# Side-chain edits in a minibinder against a Mut7-C RNAse domain-containing protein

Target sequence: MKPKFIVDLNVGKLAKRLRMLGYDALFINGLDDNELVRIALKEGRVLLTRDTGILRRGVAFTGKIKVVLIEAENVREQLRQVVETLRLESGSDMFSLCLECNVPLIPREKEEVRDLVPPYVFRTQEQYVQCPGCNRIYWRGTHWQRMREELEQLLTPGNLFHNGENSASLRL

Starting binder sequence: MSREERLRLLRAFLRELEADERFRRLSRNRRKYVKELAREFYLGGVYGEEPDPAQIAEFRRWMERWIRAQ

Folding the sequences together gives this model.
């Protein structure tokens, strides 16, 4: 079964990264700890947080919800911790979820998006998906391919990032 | 063109967007989308090469039309 997540405000950047890998990752601004725990329990979501206080709650203590305490400040290392702790597999489901809305993306025929994407994209890309909630259109360009390769390295068991390499900042 | 020059062009374009009232009226998600498109175009190397002035002009015209249609 593929895990689903709820992401605390203090690690909010993780939500988009997990969605990029194809994992349902809920992030709602303004939730307090009670609301986070309630949603995690009700929907069977793994709770990602830096707040040690959540671990002391009965549902976390008894294992009714899974909580991952995030120790790193850098989002790349935070994602590595989640991937390693939960043994997440290779993300063949990249481009399955809207990065903003956390909803499934719908395939679009190329001709349907002719005027909805930049001309340079339309000339070079064949496969498009769209969010039914916010109408954002996604495609698999060169930047996406580079990002996919970096994220897939995190999903390979025992794999390590190379020392001295500077990863391009992922901006979505 | 160097990455530093592309960043300067991107920053200038983003400043123009923030001053544009039609852009400011867009929803938060649509404003994010427009900014991500600009970053992908100027920094992402869509063709494996840096954009030239004609491609920049084409992108800017498309963006203006797209924003107006919202």
């Amino acid at each position: 079964m593929k895990p689903k997540f709820i992401v605390d405000l203090n690690v909010g950047k993780l939500a988009k990264r997990l969605r990029m890998l194809g994992y349902d990752a809920l992030f709602i601004n303004g939730l307090d700890d009670n609301e986070l725990v309630r949603i995690a329990l009700k929907e069977g979501r793994v709770l990602l947080t830096r707040d040690t206080g959540i671990l002391r709650r009965g549902v976390a203590f008894t294992g009714k919800i899974k909580v991952v305490l995030i120790e790193a400040e850098n989002v790349r290392e935070q994602l590595r911790q989640v991937v390693e702790t939960l043994r997440l597999e290779s993300g063949s489901d990249m481009f399955s979820l809207c990065l903003e809305c956390n909803v499934p993306l719908i395939p679009r025929e190329k001709e349907e998006v002719r005027d909805l994407v930049p001309p340079y994209v339309f000339r070079t890309q064949e496969q498009y998906v769209q969010c039914p909630g916010c109408n954002r259109i996604y495609w698999r360009g060169t930047h996406w391919q580079r990002m996919r390769e970096e994220l897939e390295q995190l999903l390979t068991p025992g794999n390590l990032f190379h020392n001295g390499e500077n990863s391009a900042s992922l901006r979505l | 063109m160097s990455r530093e020059e592309r960043l300067r062009l991107l920053r200038a374009f983003l400043r123009e967007l923030e001053a544009d009232e039609r852009f400011r009226r867009l929803s938060r998600n649509r404003r994010k989308y427009v900014k991500e498109l600009a970053r992908e175009f100027y920094l992402g190397g869509v063709y494996g090469e840096e954009p030239d002035p004609a491609q920049i002009a084409e992108f800017r015209r498309w963006m203006e039309r797209w924003i107006r249609a919202q």

The target is a Mut7-C RNAse domain-containing protein from Chloroflexota, and the sequence shown may be one domain of it. The site includes a largely nonpolar stretch, L116, V117, P118, P119 and Y120, together with the loop residue W139. It also takes in a strand carrying R136 and I137, and the charged residues K16, E100 and R123. The 70-residue binder meets this surface with helix 3, helix 4 and the loop between them.

All structures are computed, and every outcome is a prediction from a modeled interface score, not a measurement. Each variant is a single edit of the running best, initially the starting binder.

## 1. F41→L

F41→L is inferior by the score. In the starting binder, F41 on helix 3 rests against target Y120, whereas the leucine variant cannot be placed reliably on the target. Leucine is still hydrophobic, but it is smaller and lacks a flat ring, so it may be a poorer partner for the tyrosine. The starting binder remains the running best.

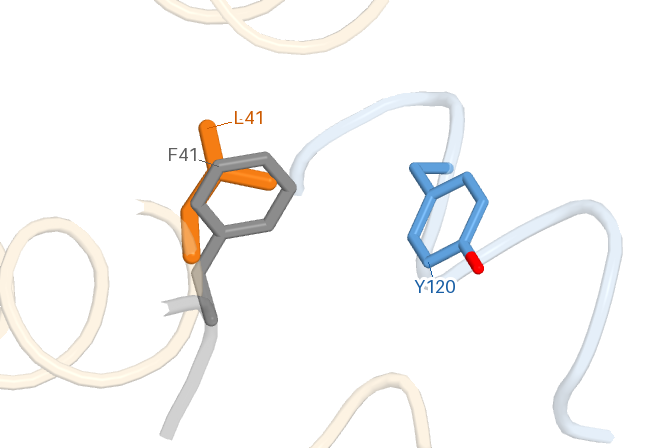
F41→L beside target Y120, with the old side chain in gray, the new one in orange and the target residue in blue. Here and below, any dashes link polar atoms that lie close in one sampled model; only those that persist from model to model count as bonds in the text.

## 2. Y47→G

Y47→G gives a variant that is far superior by the score. Binder Y47, in the loop, lies against target Y120, while glycine makes no lasting contact. The binder shifts, and its E36 gains a salt bridge with target K16, although its R3 comes near the like-charged target R146. Binder L37 loses contact with target P118, and binder W62 with target L116.

Removing a bulky ring, or giving the loop more backbone freedom, may let the helices settle more favorably. G47 is carried forward in the new running best.

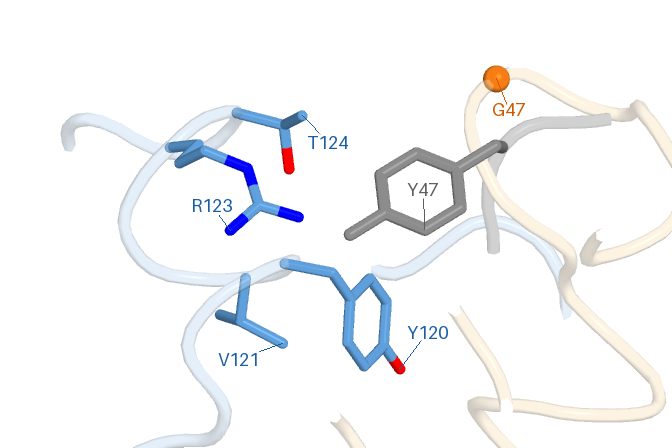
Y47→G with target Y120, V121, R123 and T124.

## 3. N29→H

With N29→H, the design is inferior by the score. Binder N29 on helix 3 only grazes target E100 and C134. Histidine sits more fully against E100, and binder R3 is no longer close to target R146. Neither change looks harmful, so the contacts do not explain the result. N29 is retained.

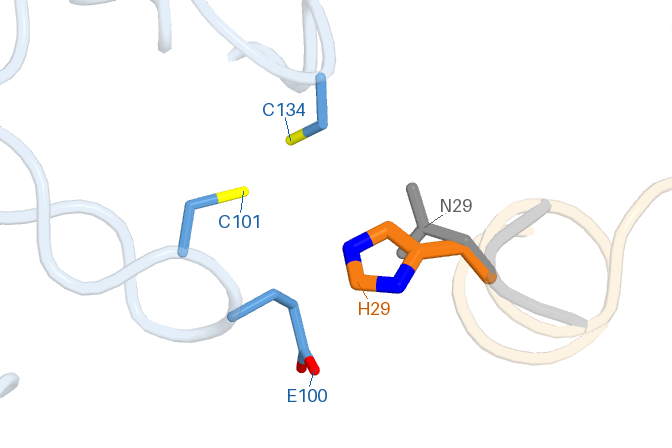
N29→H near target E100, C101 and C134.

## 4. W62→L

W62→L is far inferior by the score. Binder W62 on helix 4 covers target V117, P118 and P119 and forms a hydrogen bond with the V117 backbone. Leucine touches target L116, V117 and P118, but misses P119 and has no side-chain donor for that bond.

The binder moves, bringing its N29 against target C101 and C134 and its R30 into a hydrogen bond with the target G133 backbone. It loses the E36 salt bridge to target K16 and the L37 contact with target W139. The broad indole ring and its NH probably help fix the binder's position, and W62 stays.

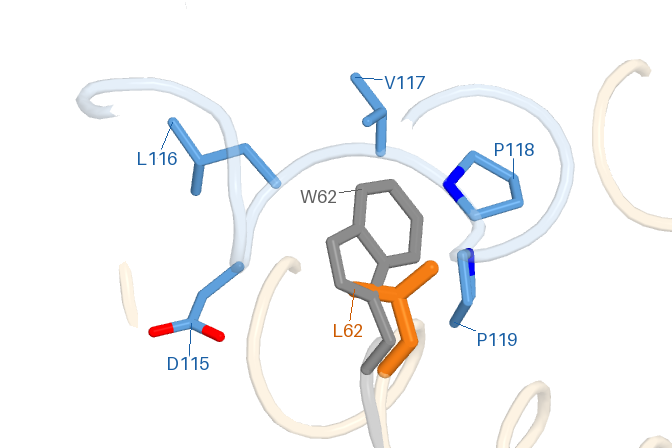
W62→L with target D115 through P119, the old binder laid onto the new pose.

## 5. W62→I

The W62→I variant is far inferior by the score, and its position on the target is uncertain. Like leucine, isoleucine offers neither the wide face that tryptophan lays over target V117, P118 and P119 nor its hydrogen bond. Together, the two variants suggest that hydrophobicity alone is insufficient here, though they do not separate the ring's contribution from the bond's. The running best is unchanged.

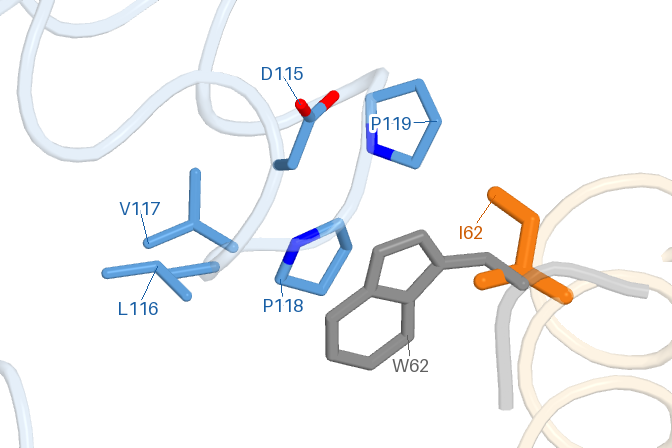
W62→I with target D115 through P119, the variant laid onto the earlier design's pose.

## 6. K32→Y

By the score, K32→Y is far inferior to the running best. Binder K32 on helix 3 forms a salt bridge with target E100, while the neutral tyrosine finds no stable partner. Binder E36 also loses its bridge to target K16, although binder L37 regains target P118. The missing positive charge opposite E100 is a likely cause, and the edit is dropped.

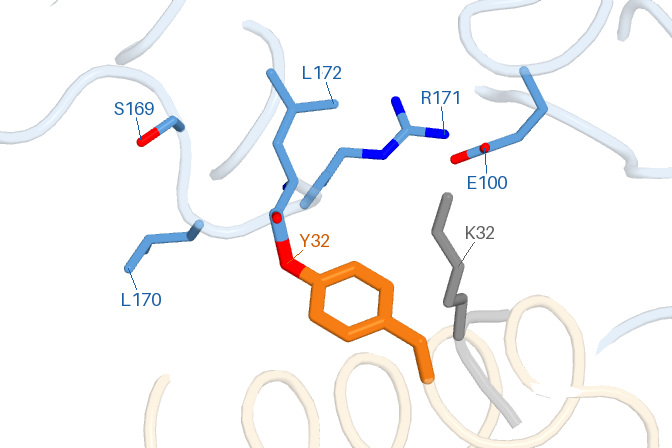
K32→Y with target E100 and S169 through L172.

## 7. E36→A

E36→A is inferior by the score. Binder E36 on helix 3 pairs with target K16, whereas the short, uncharged alanine merely brushes target R136. Binder L37 and W62 pick up contacts with target P118 and L116, respectively, but these apparently do not make up for losing a carboxylate near two basic target residues. E36 is kept.

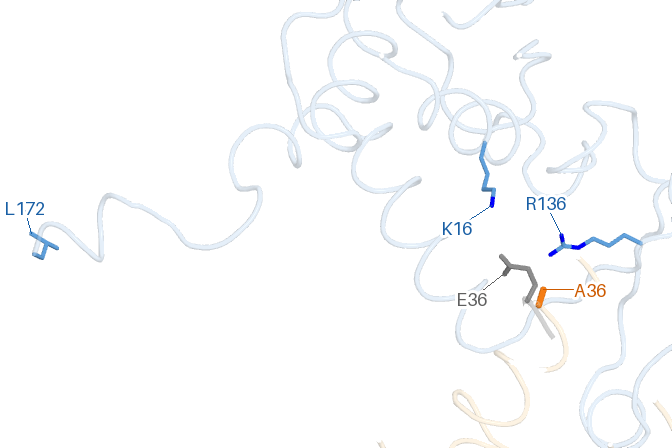
E36→A near target K16, R136 and L172.

## 8. E58→Q

The E58→Q edit leaves the design inferior by the score. Binder E58 on helix 4 lies against target P119 and forms a salt bridge with target R123. Glutamine, similar in shape but neutral, keeps only the proline contact.

The binder also shifts: its L37 and W62 gain nonpolar contacts, while its K32 and E36 lose their bridges to target E100 and K16. The charge at position 58 therefore seems useful, though some of the cost may come from these more distant losses. The running best keeps E58.

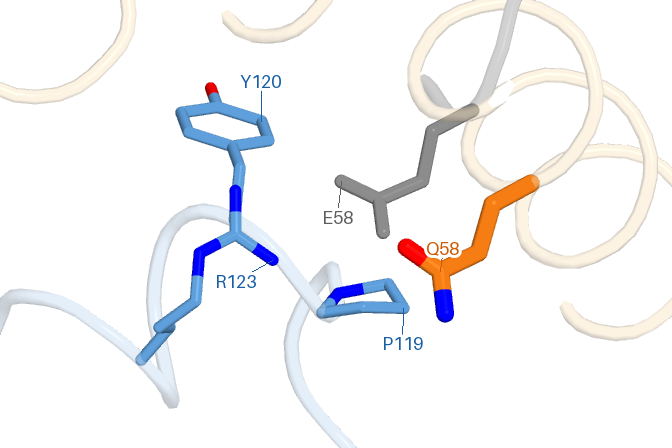
E58→Q with target P119, Y120 and R123.

## 9. E58→I

E58→I is far inferior by the score and yields no dependable model of the complex. Isoleucine cannot pair with target R123, and its branched shape may also fit poorly against target P119. Changing both charge and shape could explain why it fares worse than glutamine. The edit is not carried forward.

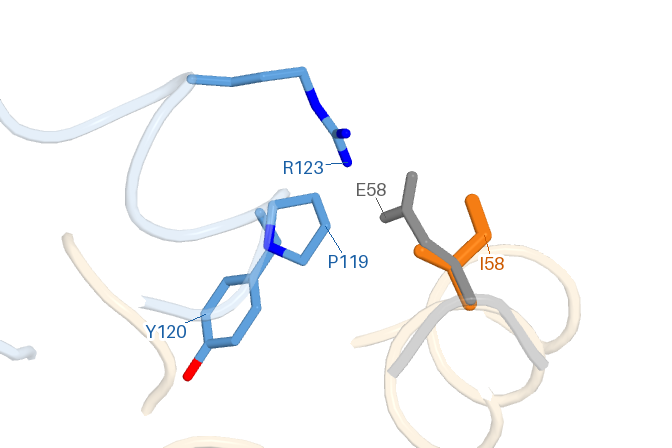
E58→I with target P119, Y120 and R123, the variant laid onto the earlier design's pose.

## 10. F59→V

With F59→V, the variant is far inferior by the score. Binder F59 on helix 4 contacts both target P118 and Y120, while the valine variant has no well-defined placement. Aromatic rings pack well against proline and tyrosine, and valine is probably too short to span the two. Its lower helix propensity may add to the cost. F59 is retained.

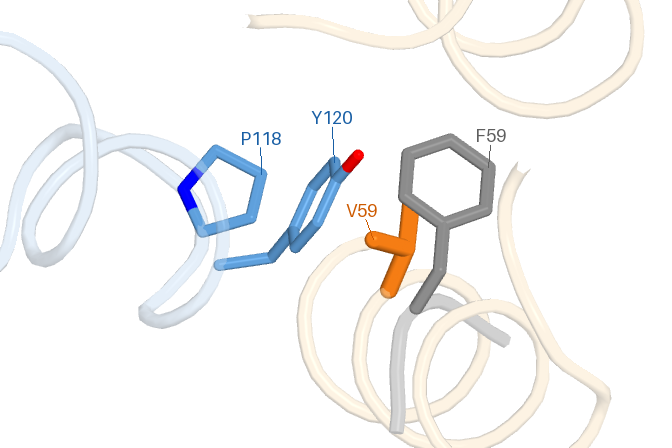
F59→V beside target P118 and Y120.

## 11. L37→E

L37→E is far inferior to the running best by the score. Binder L37 on helix 3 sits against target W139, and with glutamate the arrangement of the two proteins becomes uncertain. A carboxylate here would probably give up water without gaining a charged partner, whereas leucine suits the nonpolar ring. L37 stays.

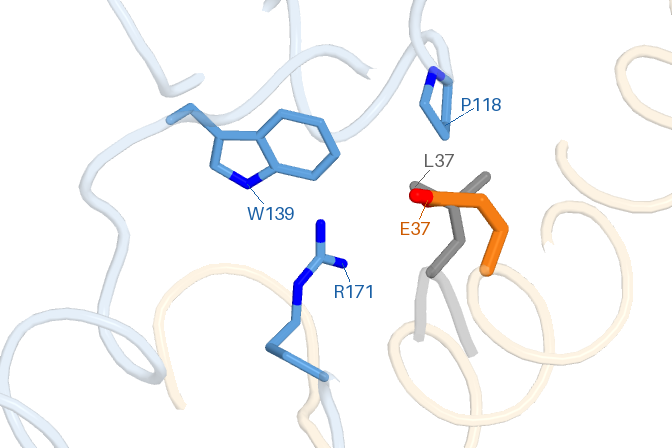
L37→E with target P118, W139 and R171.

## 12. K32→R

K32→R is about level with the running best by the score. Arginine preserves the salt bridge that lysine makes with target E100. Set beside the tyrosine variant, this suggests that the position needs a long, positively charged side chain, and that either will serve. Binder R3 also loses its proximity to target R146, with no evident benefit. The running best keeps K32.

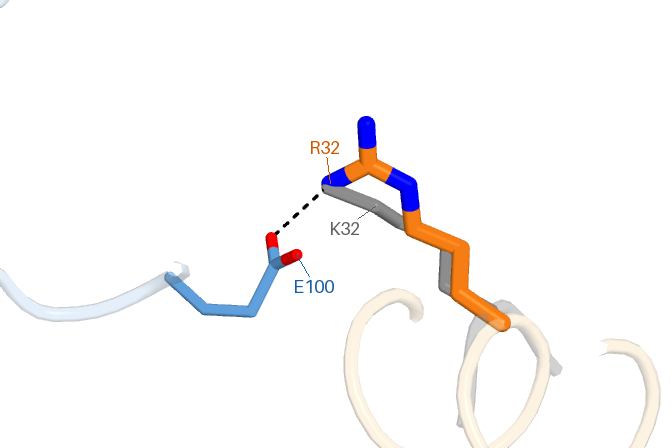
K32→R beside target E100.

## 13. Y33→F

Y33→F is far inferior by the score. Binder Y33 on helix 3 lies against target R136, and the phenylalanine variant cannot be positioned with confidence. Only the hydroxyl is removed, which hints at a polar role for that group. However, Y33 shows no hydrogen bond to the target in the running best, so its contacts do not account for so large a loss. Y33 is kept.

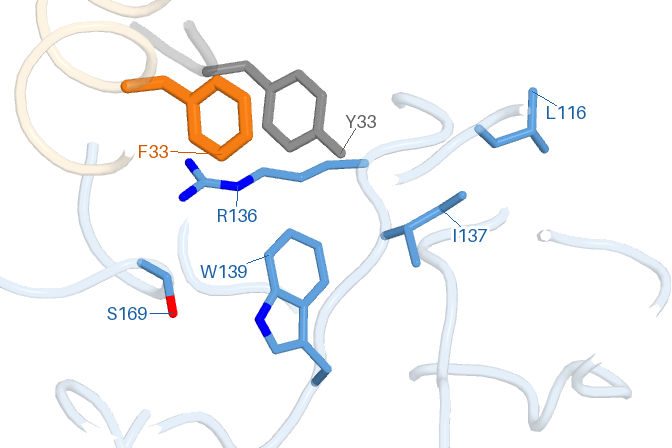
Y33→F with target L116, R136, I137, W139 and S169.

## 14. W66→F

The W66→F variant is superior by the score. At this position on binder helix 4, both rings make only glancing contact with target L116. The differences lie elsewhere: binder Y33 gains a hydrogen bond to the target I137 backbone, binder R3 is no longer near target R146, and binder E36 loses its bridge to target K16.

The smaller ring may act indirectly, through a small adjustment in packing that lets Y33 reach the strand. This variant, carrying G47 and F66, becomes the running best.

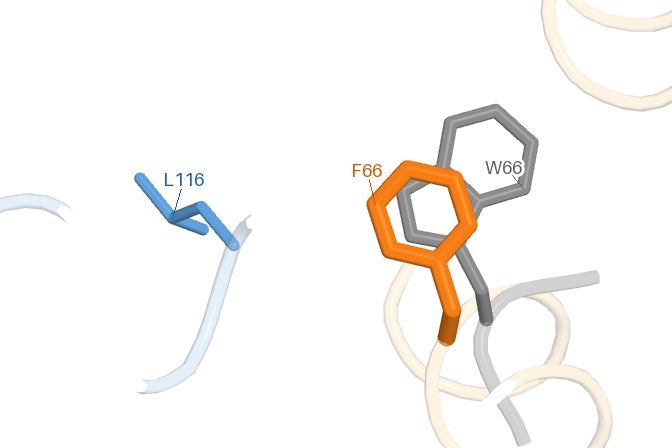
W66→F beside target L116.

## 15. F41→R

F41→R is inferior by the score. Like phenylalanine, arginine lies against target Y120, but the binder shifts. Three hydrogen bonds of the running best disappear: from the binder N29 backbone to target R136, from binder R30 to the target C134 backbone, and from binder Y33 to the target I137 backbone.

Instead, Y33 bonds to the target L116 backbone, while binder N29 and L37 touch target C134 and P118, respectively. Taken with the leucine variant, this suggests that an aromatic ring suits position 41 better than an aliphatic or charged side chain. F41 is retained.

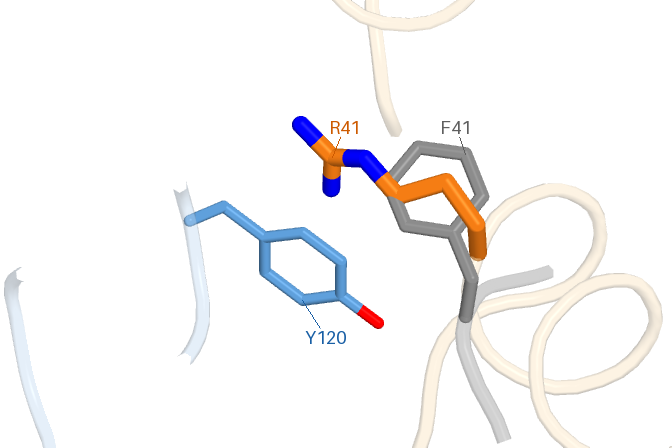
F41→R beside target Y120.

## The best design and what the target favors

The best design combines Y47→G and W66→F and is far superior to the starting binder by the score. Its interface is predicted with confidence.

Final binder sequence: MSREERLRLLRAFLRELEADERFRRLSRNRRKYVKELAREFYLGGVGGEEPDPAQIAEFRRWMERFIRAQ

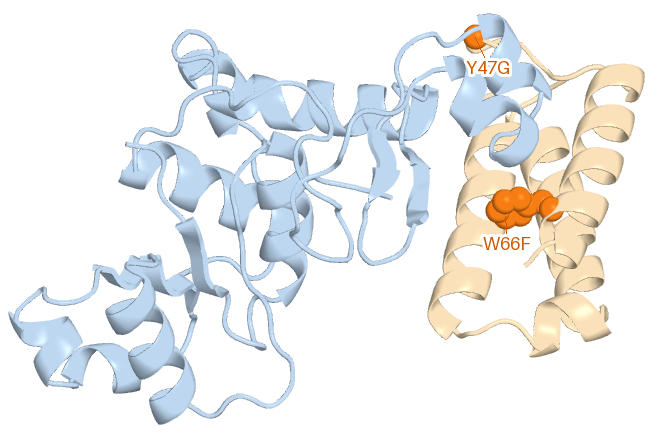
The final complex, with the target in pale blue, the binder in pale orange and the Y47→G and W66→F edits as orange spheres.

The predictions favor aromatic side chains over the target's proline-containing stretch. Binder W62 covers target V117 through P119 and bonds to the V117 backbone, binder F59 meets target P118, and binder F41 and V46 meet target Y120. Nearby, nonpolar binder L37 suits target W139. Binder position 33 favors tyrosine, which lies against target R136 and bonds to the target I137 backbone.

Around this core, the predictions favor complementary charges: lysine or arginine at binder position 32 for target E100, and glutamate at 58 for target R123. Glutamate is also preferred to alanine at 36, where it pairs with target K16 or, in the final design, R136. Binder N29 and R30 add hydrogen bonds to target R136 and C134.

The predictions disfavor replacing the core rings with smaller aliphatic groups, introducing glutamate at 37 or arginine at 41, removing the paired charges, or deleting the Y33 hydroxyl. They do not reward bulk everywhere, however: glycine is favored over tyrosine at loop position 47, and phenylalanine over tryptophan at position 66, on the edge of the interface.